Client: The target is a tetratricopeptide repeat-containing protein from Caenimonas koreensis.

Target sequence: MTANEDPGTTASSGLKAPSAHATAQAAQQAQAAQALALSARLTDAQVNTLYRQVYNMTEQGRFDEANVLLALIMMYRPDEPKFSLASAICFRKTGCFEDAIRMFARTLELQPDNDEPAFEIVECMSLLGLHDNATDLLRQIADVARRENKTHTMERAETLLEFKKATVQ

Starting nanobody, numbered sequentially along the chain: QVQLVESGGGLVRTGGSLRLSCAASGSVRYLYDYKWYRQAPGLQREWIATIKSGGSTEYASSVEGRFTGSRENEETVYLYLNNLEPEDTAVYYCEVSFSYSDTSWWGQGTQVTVSS

Predicted starting complex, target first:
Amino acid sequence: MTANEDPGTTASSGLKAPSAHATAQAAQQAQAAQALALSARLTDAQVNTLYRQVYNMTEQGRFDEANVLLALIMMYRPDEPKFSLASAICFRKTGCFEDAIRMFARTLELQPDNDEPAFEIVECMSLLGLHDNATDLLRQIADVARRENKTHTMERAETLLEFKKATVQ
Amino acid sequence: QVQLVESGGGLVRTGGSLRLSCAASGSVRYLYDYKWYRQAPGLQREWIATIKSGGSTEYASSVEGRFTGSRENEETVYLYLNNLEPEDTAVYYCEVSFSYSDTSWWGQGTQVTVSS
Repeated sequence: MTANEDPGTTASSGLKAPSAHATAQAAQQAQAAQALALSARLTDAQVNTLYRQVYNMTEQGRFDEANVLLALIMMYRPDEPKFSLASAICFRKTGCFEDAIRMFARTLELQPDNDEPAFEIVECMSLLGLHDNATDLLRQIADVARRENKTHTMERAETLLEFKKATVQ
Repeated sequence: QVQLVESGGGLVRTGGSLRLSCAASGSVRYLYDYKWYRQAPGLQREWIATIKSGGSTEYASSVEGRFTGSRENEETVYLYLNNLEPEDTAVYYCEVSFSYSDTSWWGQGTQVTVSS
């Protein structure tokens, strides 16, 4: 449970006996330990072998099959951004833009300083006809980039905003 | 990791108003949505408002027209509570989540007490 059902009492040293909230915390810790154990069930060499098959499949245009294999890899390596990125690209290639957005967003979550997946999300939104959403995201990217002094990112987002205004006419 | 701090709660009379704040720390950037919840004693936590990353808002029917959410920036949102009634007495919680993700963070809550 991620809801933090234990408001304001978490500092109490007397909560050694399990309660409903302590049981939820224990379940969360067990999930983390289970994920670590599952990750260890495949070696890096085995993952690299599976990923070479993904590459071969994508070179053959077999994007749906590559994505099934990527889903398997991500069960064992859920926190490696290169796999969610590859999956996003495969979804984009098959026109599954909503799924592509989810995978690009996962990649951004794993690499928060990398703004490239955010621009891919903008493009997927545009291809879905979600132009207001794409414009809103571009404004957010520009505003955040300005505060972070990322001039290149800010200018790219602003340029795309101007382009969208011109093409909507 | 993200930490949230709610503030602005207190004791008010029926018909009064309060402004609650939710301040996020950490790397909260674009694509984060905020939600407000409340929990009265003995009741389950109730969703009351969503403030999307783009600024749009949604409200539970129980508070629509009386409560207004707004976003100052990516790290700070407000909830304006107007025309308060004793049934609005609750601990008010803020949740922030990354869009398209199951990951979210919660604050410790701020108490609102409305006296008759």

Consultant: All the structures and effects here are computed, and none has been confirmed by experiment.

Client: Does Y100S compromise binding relative to the starting template?

Consultant: Yes, the prediction is that it compromises it severely. Y100, in the binder's CDR3, lies against target residues I101, R102, A105 and M125. With serine there, no reliable complex emerges. Serine keeps a hydroxyl but is probably far too small to cover this largely nonpolar helical surface.

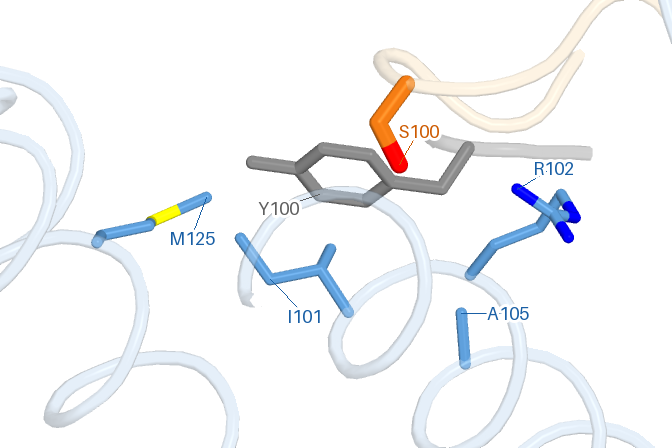
Y100S beside target residues I101, R102, A105 and M125, with the old side chain gray, the new one orange and the target's residues blue. Each close-up shows one of several predicted models, with close polar atoms joined by dashes; the text counts only contacts that most of the models share.

Client: Briefly: Y30L and binding?

Consultant: It impairs predicted binding greatly. The binder's Y30, in CDR1, nestles among the target's L108, A118, L137, Q140, I141 and V144 and hydrogen-bonds to its D115. The leucine mutant cannot be placed with confidence. Being hydrophobic seems insufficient here, as leucine has neither the ring's reach nor its polar tip.

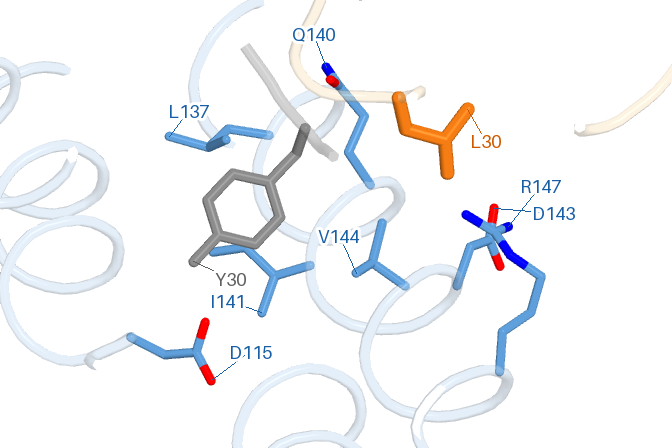
Y30L laid onto the template's pose, with target residues including D115, L137, I141 and V144.

Client: Will the target be bound less tightly after Y30F?

Consultant: Yes, less tightly, according to the prediction. Phenylalanine touches the same target residues as the tyrosine ring but cannot hydrogen-bond to D115. The binder also moves, bringing its framework residue E74 near the target's D143, another negative charge. The swap removes only a hydroxyl, which suggests that this group matters.

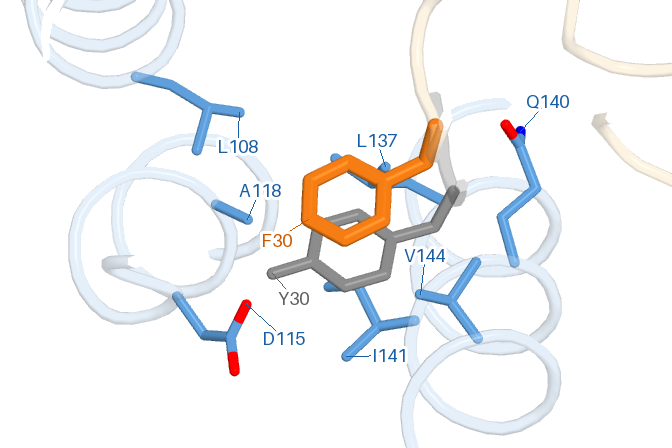
Y30F among target residues including L108, D115, A118 and I141.

Client: What happens to binding if we go with L31P?

Consultant: Predicted binding gets much weaker. L31, in the binder's CDR1, rests on the target's L137, and its backbone hydrogen-bonds to the target's Q140. Proline leaves no credible bound arrangement. It is shorter, restricts the backbone and has no amide hydrogen, any of which could upset this loop.

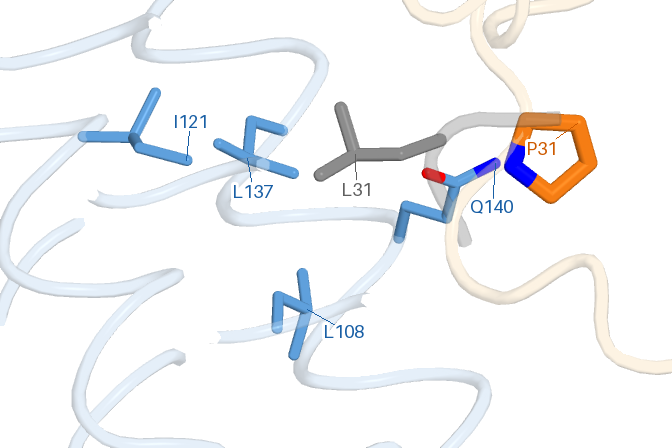
L31P with target residues L108, I121, L137 and Q140.

Client: Can F98W be regarded as beneficial for engagement of the target?

Consultant: No, it is predicted to be detrimental. The binder's F98, in CDR3, covers A105, L108 and E109 on a target helix, whereas tryptophan keeps only the first two. The binder's T103 also loses its hydrogen bond to E109, and its E74 nears the target's like-charged D143. The larger ring may be nudging the binder out of register.

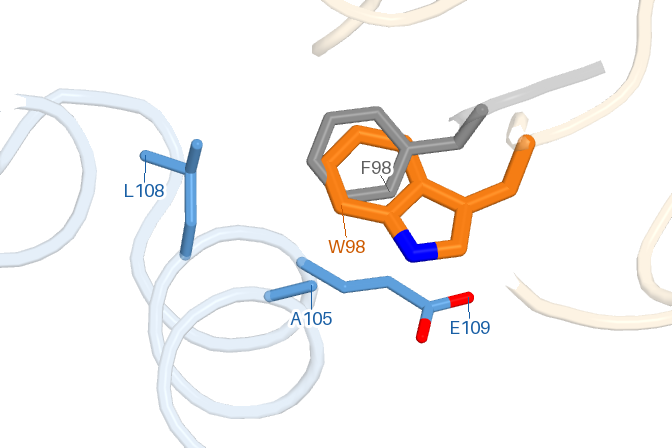
F98W against target residues A105, L108 and E109.

Client: How would you characterise the impact of L31Q on the bound state?

Consultant: The modelled bound state is strongly destabilised, to the point that its geometry is uncertain. Glutamine has an ordinary backbone, so it could in principle keep the hydrogen bond to the target's Q140. That points to the side chain: a polar amide is probably a poor substitute for leucine against the target's L137.

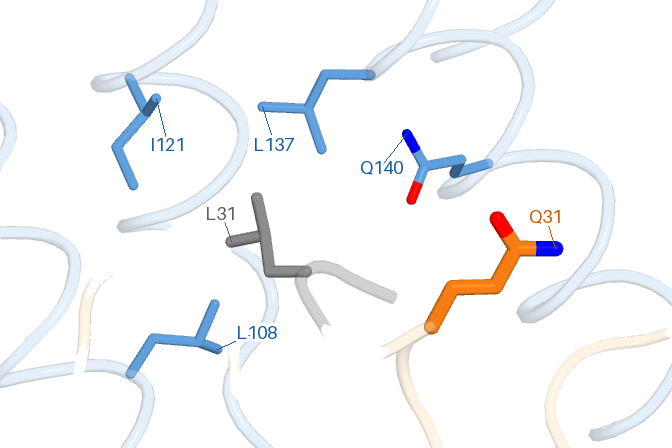
L31Q overlaid on the template's pose, near target residues L108, I121, L137 and Q140.

Client: Does S53F compromise binding relative to the template?

Consultant: No, it's a predicted improvement. The binder's S53, in CDR2, only grazes the target's Q140, while phenylalanine lies against D136 and L137 on the same helix. As the binder resettles, its R29 gains a backbone hydrogen bond to the target's Q140, its E74 also meets Q140, and its Y30 fits more closely against D115. The ring likely buries surface that serine leaves open. This mutant becomes the template.

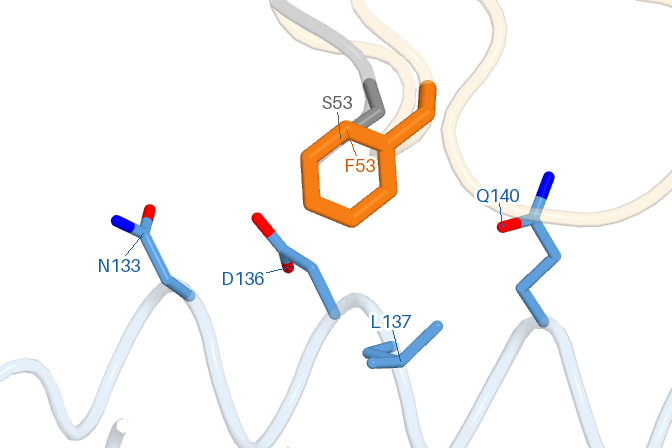
S53F beside target residues N133, D136, L137 and Q140.

Client: Briefly: K35Y and binding?

Consultant: No appreciable effect is predicted. The binder moves somewhat, but neither lysine nor tyrosine at this CDR1 position makes a lasting contact with the target. An added ring presumably offers little without a surface to meet. The template keeps K35.

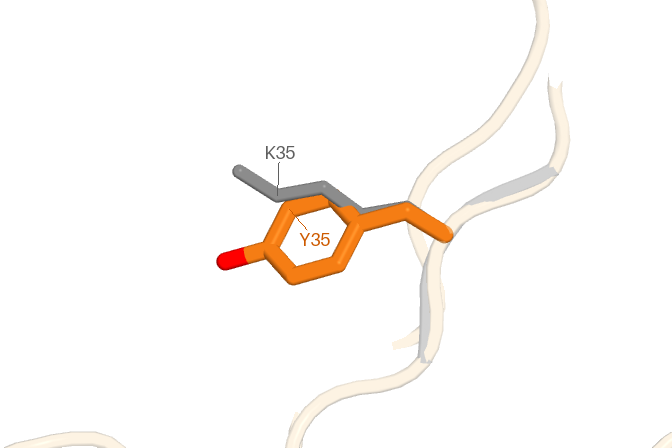
K35Y with the old binder laid onto the new pose, and no target residue close enough to draw.

Client: Will the target be bound less tightly after Y30V?

Consultant: Yes, far less tightly in the model. Valine still touches the target's L137, Q140 and I141 but gives up L108, A118, V144 and D115. Next door, the binder's R29 loses its salt bridge to D115 and its backbone bond to Q140, while its E74 approaches the target's D143. A short side chain seems to leave the pocket underfilled and unsettle its neighbour too.

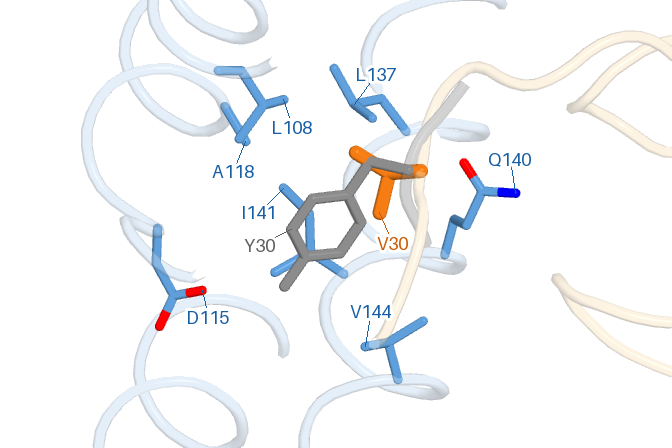
Y30V with target residues including L108, D115, L137 and I141.

Client: What happens to binding if we go with Y30M?

Consultant: It is expected to get much weaker. Methionine retains most of tyrosine's contacts but misses the target's A118 and D115. The backbone hydrogen bond from the binder's R29 to the target's Q140 goes, and one from its F53 appears. A flexible chain apparently cannot stand in for a flat ring with a hydrogen-bonding tip.

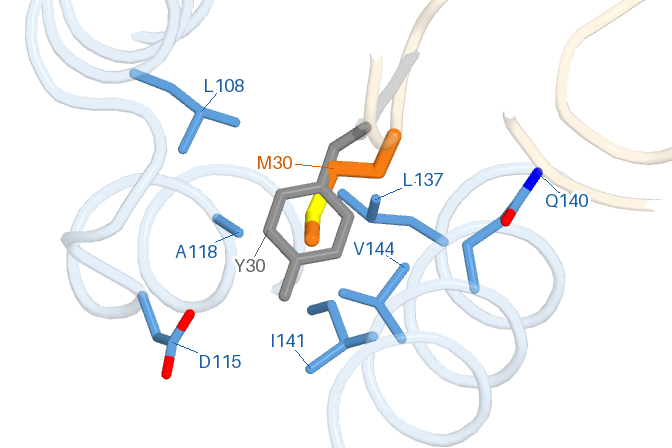
Y30M amid target residues including L108, D115, A118 and V144.

Client: Can Y30N be regarded as beneficial for engagement of the target?

Consultant: No, it is highly detrimental in the prediction, which yields no trustworthy complex. Asparagine can donate a hydrogen bond, but it is probably too short to reach the target's D115 as tyrosine does, and too polar for the lining formed by L108, L137 and I141.

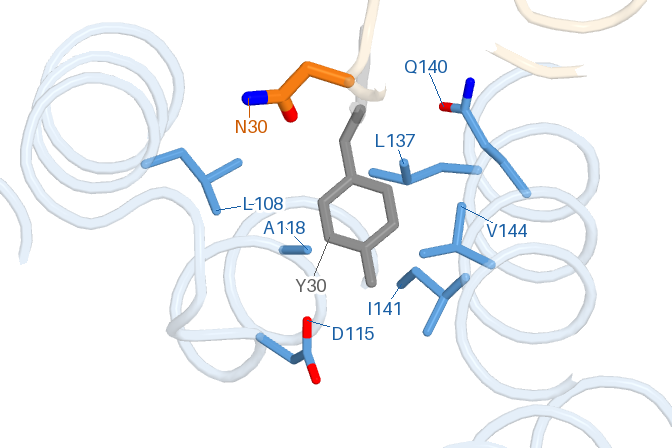
Y30N superimposed on the template's pose, with target residues including L108, D115, L137 and I141.

Client: How would you characterise the impact of Y30R on the bound state?

Consultant: The computed bound state is greatly destabilised. Arginine might look like a partner for the target's D115, yet no dependable binding mode is found. A likely difficulty is that it replaces tyrosine's ring with a charged, flexible group in a mostly hydrophobic pocket, right beside the binder's positively charged R29.

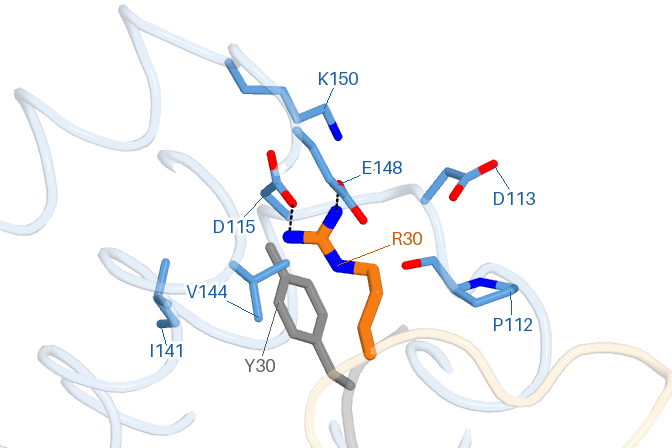
Y30R with target residues including P112, D115, E148 and K150.

Client: Does G54V compromise binding relative to the template?

Consultant: No, predicted binding improves. The binder's G54, in CDR2, just brushes the target's D136, whereas valine sits against N133, D136 and L137. The binder repositions so that its L31 meets the target's L108 and I121, and its F53 reaches M125. In exchange, its S27 leaves the target's P112, its R29 loses the backbone bond to Q140, and its Y30 sits less snugly against D115 while still hydrogen-bonding to it. The added hydrophobic contact seems to outweigh those losses. The template now carries S53F and G54V.

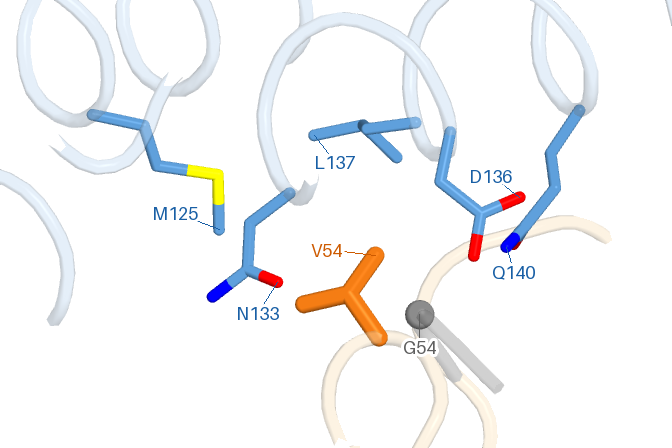
G54V with the old binder laid onto the new pose, near target residues including N133, D136 and L137.

Client: Briefly: L31G and binding?

Consultant: It impairs it sharply in the prediction, leaving the binder without a well-defined position. In this template, the binder's L31 lies against the target's L108 and I121. Glycine removes that side chain altogether, which probably opens a gap and loosens CDR1.

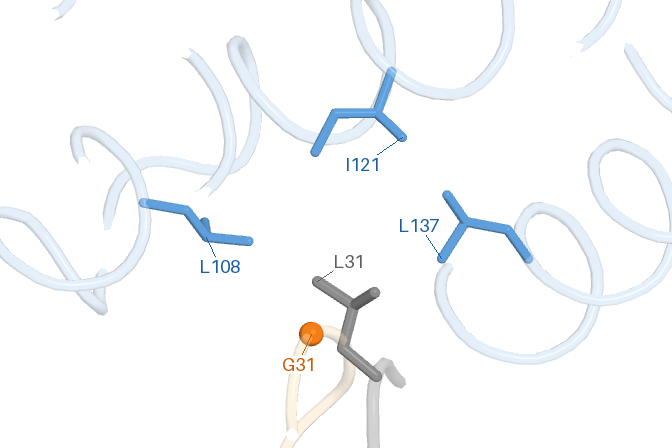
L31G next to target residues L108, I121 and L137.

Client: Will the target be bound less tightly after L31Y?

Consultant: Yes, it is predicted to be bound much less tightly, with no convincing complex. Tyrosine may be too bulky, or its tip too polar, for the space by the target's L108 and I121. Taken with proline, glutamine and glycine, this suggests the position needs both leucine's size and its nonpolar character.

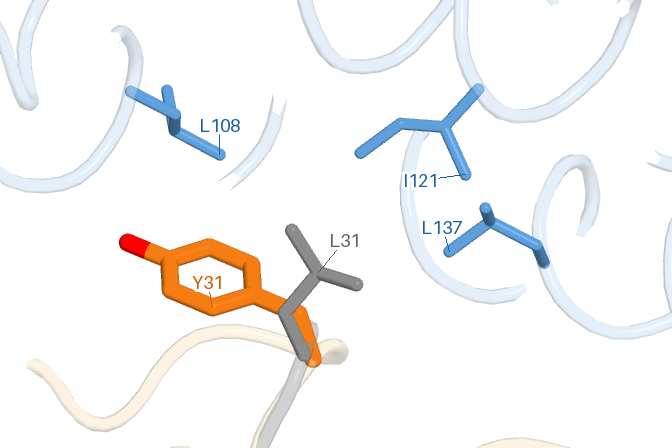
L31Y placed on the template's pose, beside target residues L108, I121 and L137.

Client: What happens to binding if we go with G55V?

Consultant: Modelled binding gets weaker. The backbone of the binder's G55, in CDR2, hydrogen-bonds to the target's N133, and with valine it bonds to D136 instead. The binder's L31 leaves the target's L108 and I121, and its V54 leaves L137. Its Y30 regains L137 and its L31 regains a backbone bond to Q140, apparently too little compensation. Glycine may permit a loop shape that branched valine resists.

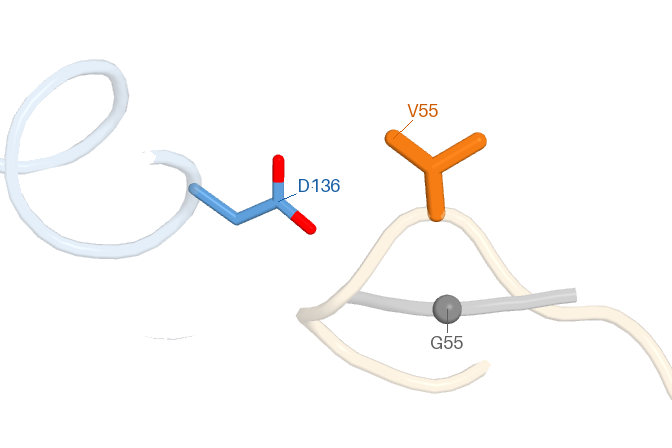
G55V with the old binder laid onto the new pose, alongside target residue D136.

Client: Can R29I be regarded as beneficial for engagement of the target?

Consultant: No, it is expected to be very detrimental. The binder's R29, in CDR1, forms salt bridges with the target's D115 and E148, hydrogen-bonds to the backbone of P112 and leans on V144. Isoleucine gives no reliably placed complex. It removes a positive charge near the target's K150, but losing that polar network probably costs far more.

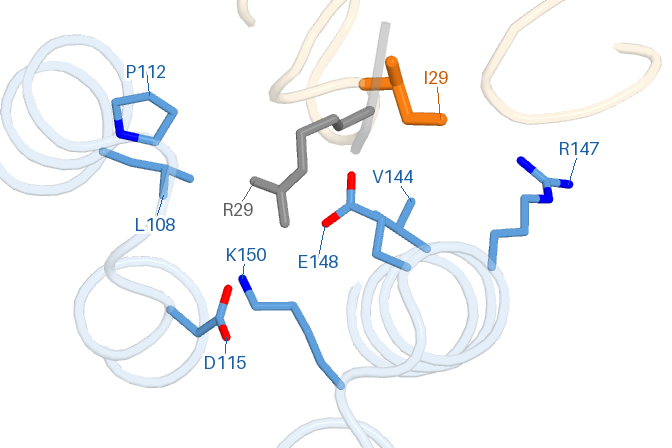
R29I with target residues including P112, D115, E148 and K150.

Client: Which design comes out best overall?

Consultant: The template with S53F and G54V. Its predicted binding is far better than that of the starting nanobody, and its interface is modelled with confidence.

Its sequence is: QVQLVESGGGLVRTGGSLRLSCAASGSVRYLYDYKWYRQAPGLQREWIATIKFVGSTEYASSVEGRFTGSRENEETVYLYLNNLEPEDTAVYYCEVSFSYSDTSWWGQGTQVTVSS

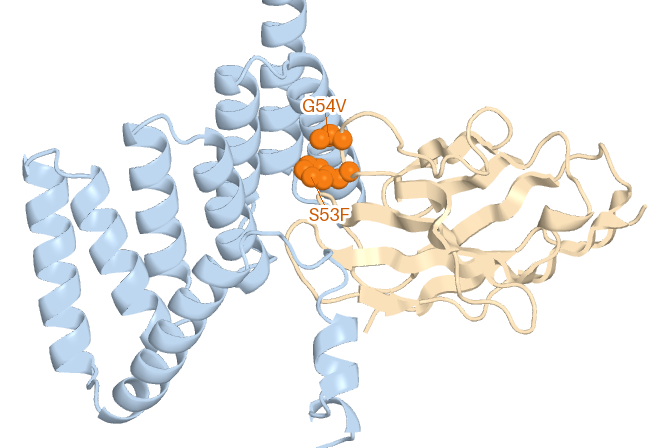
The whole final complex, with the target pale blue, the binder pale orange and the side chains that differ from the start as orange spheres.

Client: So what does this target want from a binder?

Consultant: The predictions favor a closely fitted CDR1. Arginine at binder position 29 pairs with the target's D115 and E148. Tyrosine at 30 fills the pocket of L108, A118, I141 and V144 while hydrogen-bonding to D115, and leucine at 31 fits against L108 and I121.

In CDR2, they favor hydrophobic side chains where the starting residues scarcely reach the target: phenylalanine at 53 against M125 and L137, and valine at 54 against N133, D136 and L137. Glycine is preferred to valine at 55. In CDR3, they favor phenylalanine at 98 and tyrosine at 100, covering the target helix from I101 to E109.

They argue against removing the charge at 29, the ring or hydroxyl at 30, or the ring at 100, and against making 31 smaller, polar or aromatic. Added bulk is not useful everywhere: it makes no predicted difference at 35, which lacks steady target contact, and it is best avoided at 55 and 98, where it appears to disturb contacts already in place.